# Minibinder design against a Seonamhaeicola maritimus protein

The target was the carboxypeptidase-like regulatory domain-containing protein of Seonamhaeicola maritimus, possibly a single domain of it.

Target sequence: MKNFLFILVTLVTYSTFGQGFGSVVGTLGDAEENNAPLVYAHVKIKETGVTTQSDLSGVFQFELLNEGTYTLQLSFAGYESKELKINVASNKITEIKSSLGASSISFADLIALESTASREEKENSTEDN

Starting binder: SLEELEEELENIRRQLERVKRFRERVREAGLPGSEEELEMLDQLIMMFEMAIMELEEEIERARRAQ

Co-folded model of the target and the binder:
Amino acid sequence: MKNFLFILVTLVTYSTFGQGFGSVVGTLGDAEENNAPLVYAHVKIKETGVTTQSDLSGVFQFELLNEGTYTLQLSFAGYESKELKINVASNKITEIKSSLGASSISFADLIALESTASREEKENSTEDN
Amino acid sequence: SLEELEEELENIRRQLERVKRFRERVREAGLPGSEEELEMLDQLIMMFEMAIMELEEEIERARRAQ
């Protein structure tokens, strides 16, 4: 039982690393719709794996981030993904504004291109021999 | 605020239509492995549809309060 008490104190000590946290608040626009809010886009912090989604106003946020440099990965179904490097400072809100656009090659077009490759594979199988 | 809710609803309806068109293109392409993409798109469509229902209800409540 004494060993559990020492372990518990150690865990509490780790949780009291008294650095101020920073946060990120961002707004995502839809480049295809004159930067109207892009709703339910995915935003991932590459370094931590933490993800969130933009809300009905195109707003996303991350809280309780240690200060440092992070890479945000922005994505939405059928849109071209984007990466942003950002700096988070203790006790500050880092504000981000960005947008995503459908590529000249949409996700459906990318799927169609993969279908072409799969068809070529089937044609090769048929032509085998 | 009612005006803002109506603008949000219109925007979400437009985005839902774009997602539905994209889903249909994925389905028509019929690539091996596209079933997982279709499932994710169906989940996204359901999220949009639920948000629309919630916004419509909120707008109706706001209209009755006027």

All structures and binding changes here were predicted by computation, not observed.

## Trial 1: R18H and F48R

R18H and F48R were expected to lower the starting binder's affinity sharply. R18 had formed a salt bridge to target E33 and a hydrogen bond to Y79, while F48 lay against target V39, Y40 and F76. The variant could not be placed reliably, and neither change could be blamed alone.

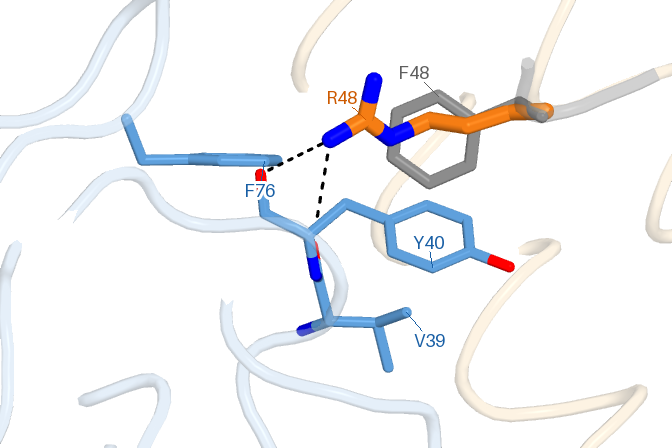
F48R beside target V39, Y40 and F76, with the old side chain gray, the new orange and target residues blue. Here and below, any dashes link polar atoms that lie close in one sampled model; the text follows the consensus of the predictions, so the two can differ.

## Trial 2: L31G

The L31G variant's predicted affinity seemed about equal to that of the current lead, still the starting design. The binder's loop lost its contact with target E114 and the pose shifted, suggesting that this contact mattered little.

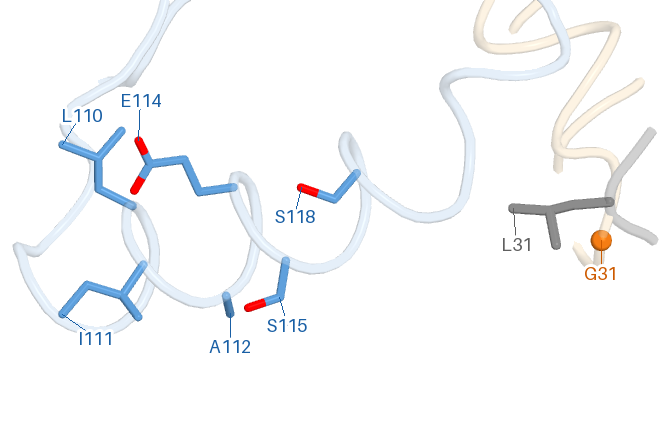
L31G near target I111, E114 and S118.

## Trial 3: R18W and F22A

When R18W and F22A went into the binder, predicted affinity fell steeply. In a shifted pose, tryptophan hydrogen-bonded to the backbone of target A77 and met G78, Y79 and A102, but could not replace the salt bridge to E33. Alanine gave up the ring's contacts with target A77 and G78. Either loss could have been costly.

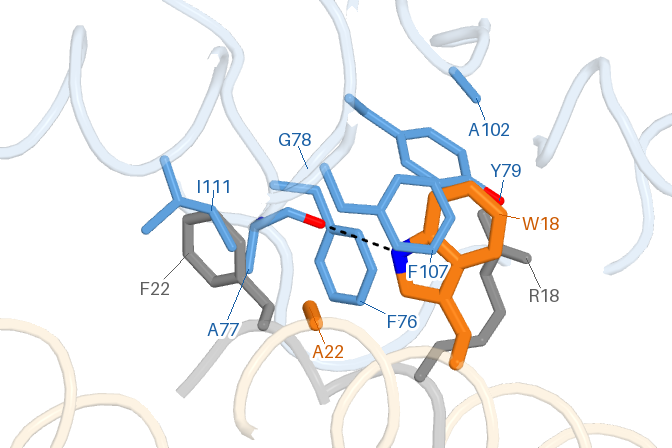
R18W and F22A with target A77, G78, Y79 and A102.

## Trial 4: R18H, L31R and L55Y

R18H, L31R and L55Y were expected to lower affinity. The shorter, mostly neutral histidine only grazed target E33 and Y79, and R31 found no stable partner. Y55 made fuller contact with target L56, apparently too little to offset the loss of R18's polar bonds.

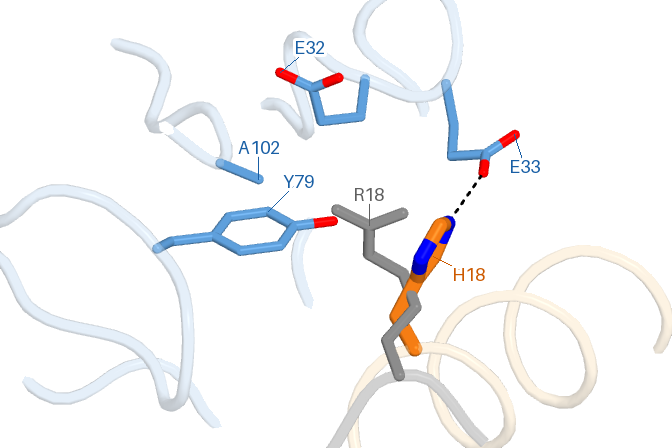
R18H near target E32, E33 and Y79.

## Trial 5: A29L

The A29L variant's computed affinity appeared to match the current lead's. Neither side chain at this first-helix position touched the target consistently, and the change was not kept.

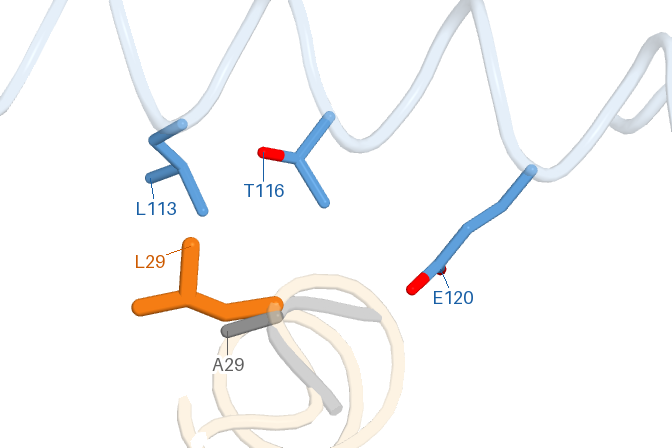
A29L near target L113, T116 and E120, with the old binder laid onto the new pose.

## Trial 6: F22Y and M47Q

With F22Y and M47Q, predicted affinity rose, and this variant became the current lead. Tyrosine preserved the ring's contacts with target A77 and G78. Glutamine stayed against target Y40, and its amide added a hydrogen bond to Q53 that methionine could not offer. That bond was a plausible source of the gain, though the changes were not separated.

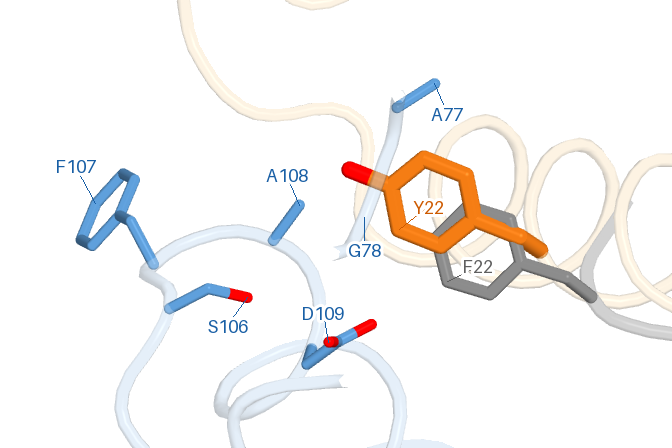
F22Y with target A77, G78 and F107.

## Trial 7: E8Y and A51P

E8Y and A51P were expected to weaken binding greatly. Y8 traded a hydrogen bond to target S57 for one to the L56 backbone, and position 51 switched from target Y40 to L56. Binder N11 also lost its hydrogen bond to the target P37 backbone. Proline, lacking a backbone NH, may have distorted the second helix.

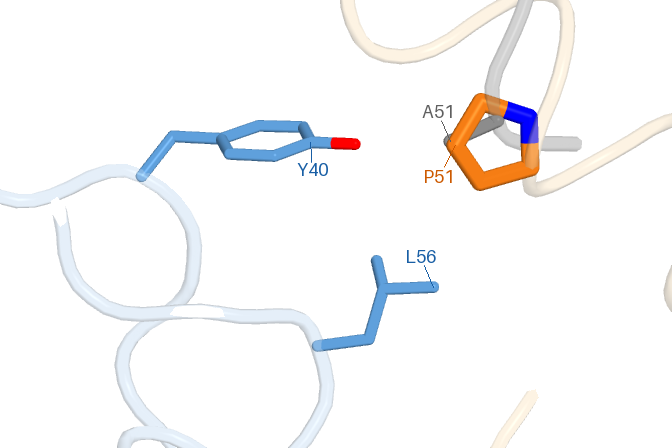
A51P with target Y40 and L56.

## Trial 8: N11Y and I12V

Predicted affinity with N11Y and I12V appeared far below the current lead's. Y11 still bonded to the target P37 backbone and added contacts with D30, E33 and A36, while V12 no longer reached target L56. Binder Q15 lost its hold on target V39, so the bulky ring may have displaced neighbouring contacts.

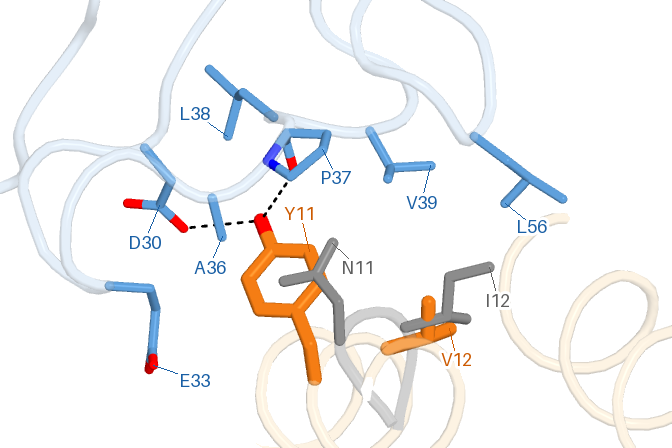
N11Y and I12V with target D30, P37, V39 and L56.

## Trial 9: V19A, L31I and F48W

Putting in V19A, L31I and F48W made predicted affinity plunge. V19 and F48 had both touched target F76, and L31 had rested against target F107 and I111. Shrinking one side chain at F76 while enlarging another may have spoiled the fit, but the pose was too uncertain to tell.

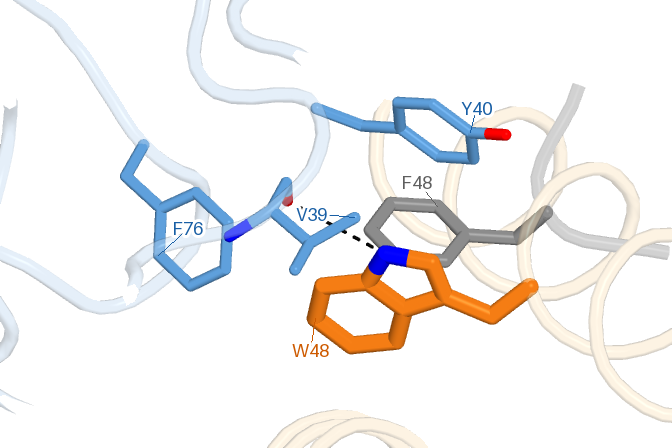
F48W beside target V39, Y40 and F76.

## Trial 10: I12V and F48N

I12V and F48N were expected to leave affinity roughly intact. V12 only brushed target V39 and L56, and N48 kept just a faint contact with target Y40. Binder R18 gained a salt bridge to target D30 but lost its bond to Y79. The contacts did not explain this tolerance, though it pointed to N11Y as the likelier problem in trial 8.

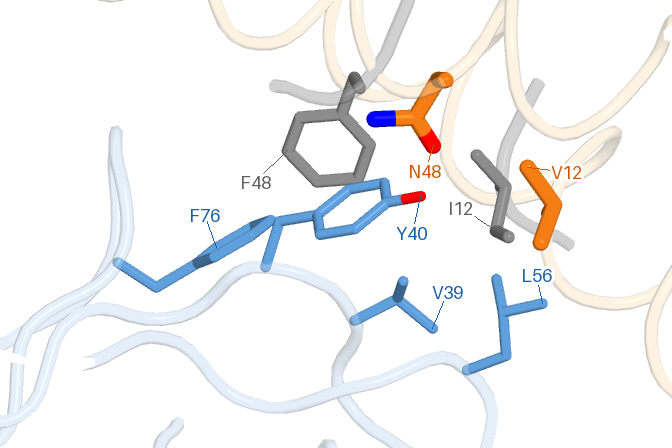
F48N and I12V with target V39, Y40, L56 and F76.

## Trial 11: E37D and Q47M

The E37D and Q47M variant seemed to have lower predicted affinity than the current lead. Binder position 37 had no lasting target contact in either form. Methionine still met target Y40 but lost the hydrogen bond to Q53, supporting that bond's value without isolating it.

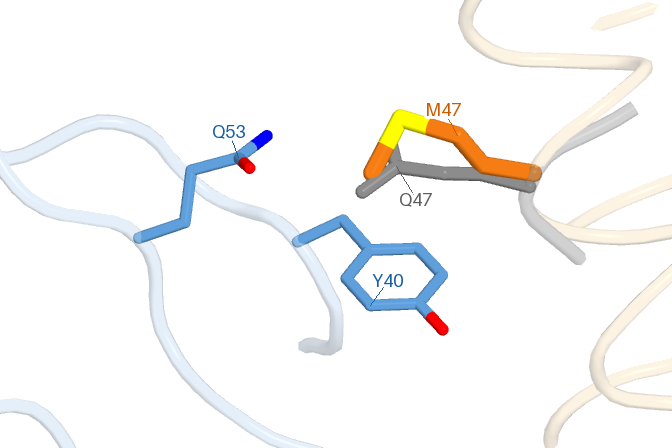
Q47M with target Y40 and Q53.

## Trial 12: E8M, R25E and L31Y

When E8M, R25E and L31Y were introduced, predicted affinity rose, and all were carried into the new current lead. M8 exchanged the hydrogen bond to target S57 for a hydrophobic contact with L56. E25 gave up a salt bridge to target D109, Y31 kept target F107 but not I111, and binder R18 settled against target Y79. No single change could be credited.

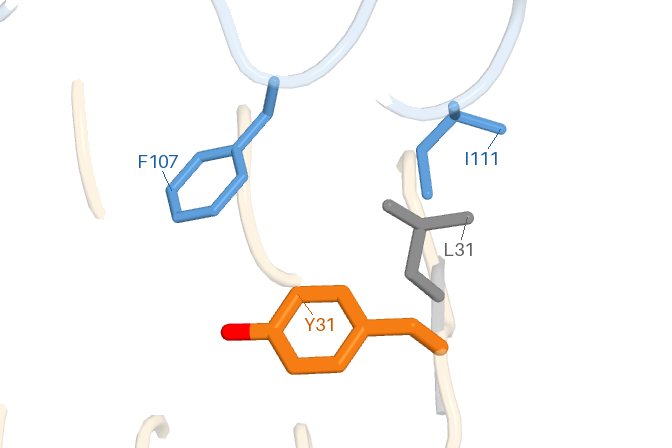
L31Y with target F107 and I111.

## Trial 13: N11S

N11S alone was expected to cut affinity sharply. The shorter serine lost the hydrogen bond to the target P37 backbone and only skimmed E33 and A36. Binder Q15 again lost side-chain contact with target V39, as with N11Y, suggesting that asparagine's size helped seat this part of the helix.

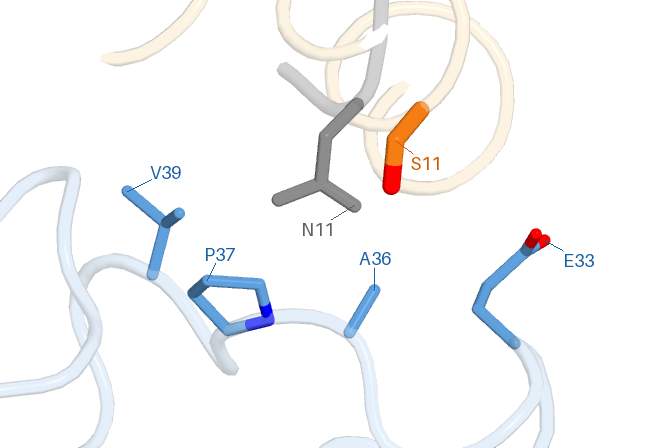
N11S with target E33, A36, P37 and V39.

## Trial 14: N11W, Y22A and F48W

With N11W, Y22A and F48W, computed affinity looked far lower than the current lead's. The changes removed the amide that bonded to target P37 and the ring covering A77, G78 and F107, and added bulk beside Y40. No dependable pose emerged, leaving their separate effects unknown.

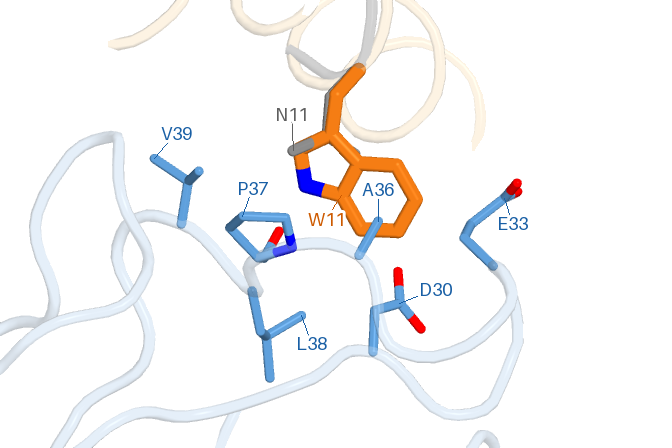
N11W near target D30, P37 and V39, with the variant laid onto the earlier design's pose.

## Trial 15: L41F

When L41F went into the second helix, predicted affinity dropped steeply. Leucine had only grazed target A77. Phenylalanine pressed against it, while binder Y22 lost A77 and met target Y79 instead. The two rings probably competed for the same space.

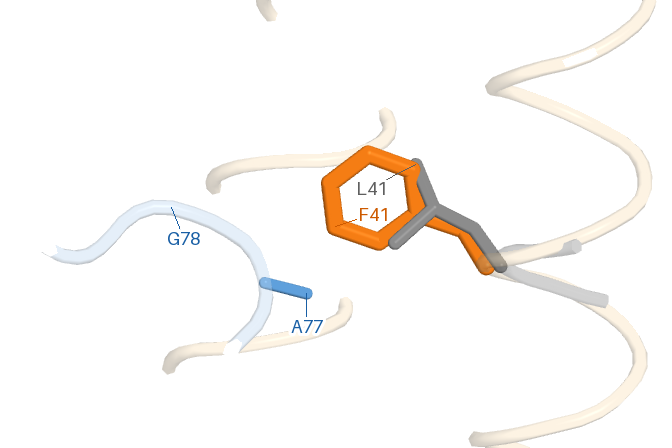
L41F with target A77 and G78.

## Trial 16: M8P and I12L

M8P and I12L were expected to leave affinity about the same, and were not kept. Proline lost methionine's contact with target L56, while L12 kept its own and also reached V39. The two effects may have cancelled.

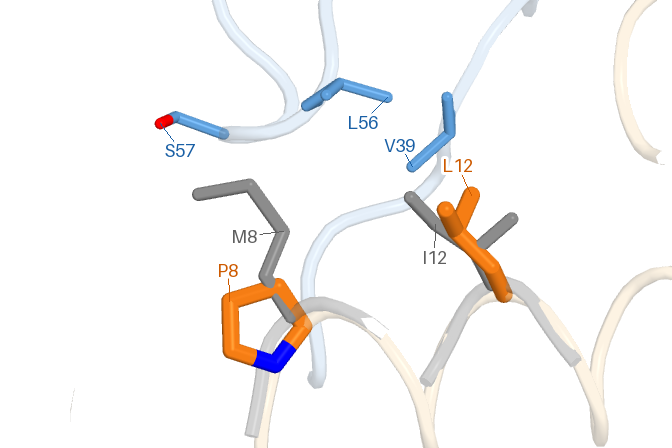
I12L and M8P with target V39, L56 and S57.

## Trial 17: Q15L

The Q15L variant's predicted affinity appeared higher than the current lead's, and the change was kept. Leucine gave up a hydrogen bond to the target V39 backbone but nestled against L38, V39 and F76, a nonpolar patch that probably suited it better than an amide. Binder R14 gained a salt bridge to target D30, while R18 lost its bridge to E33.

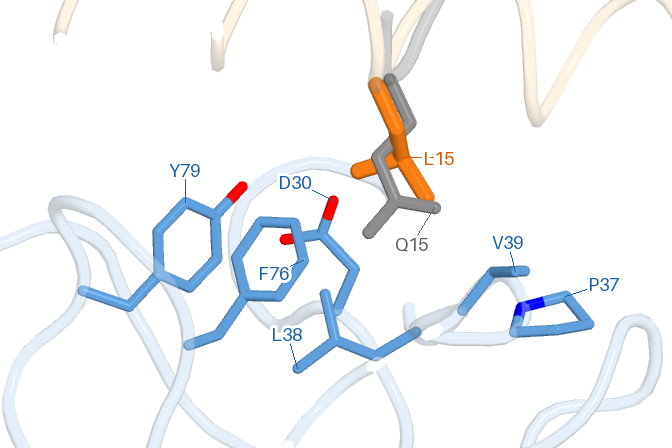
Q15L with target L38, V39 and F76.

## The final design and what the target favored

The best design came from trial 17 and carried E8M, Q15L, F22Y, R25E, L31Y and M47Q. Its interface was modelled with confidence, and it was predicted to bind far better than the start.

Final binder: SLEELEEMLENIRRLLERVKRYREEVREAGYPGSEEELEMLDQLIMQFEMAIMELEEEIERARRAQ

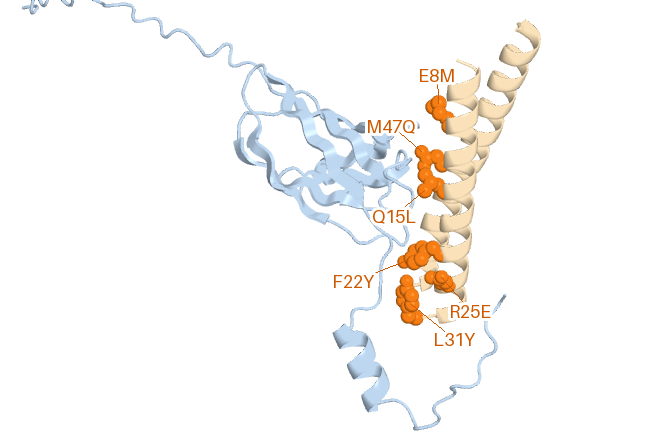
The final complex, with the target pale blue, the binder pale orange and side chains differing from the start as orange spheres.

The predictions favored a hydrophobic center, with binder L15 against target L38, V39 and F76, supported by V19 and by nonpolar residues at 8 and 12 near target L56 and V39. Binder L44, F48 and A51 covered target Y40, although asparagine was tolerated at 48 alongside I12V.

Around that center, they favored asparagine at binder position 11, bonded to the target P37 backbone, and arginines at 14 and 18 facing the acidic D30, E32 and E33, with R18 also bonded to Y79. An aromatic ring at 22 suited target A77 and G78, and glutamine at 47 suited Q53, though evidence for both came from combined changes. Binder positions 29 and 31 seemed to matter little.

The predictions argued against serine at 11 and phenylalanine at 41. Less directly, they disfavored rings at 11, replacing R18, alanine at 19 or 22, arginine or tryptophan at 48, and proline at 51. Added contacts did not appear to help when they displaced their neighbours.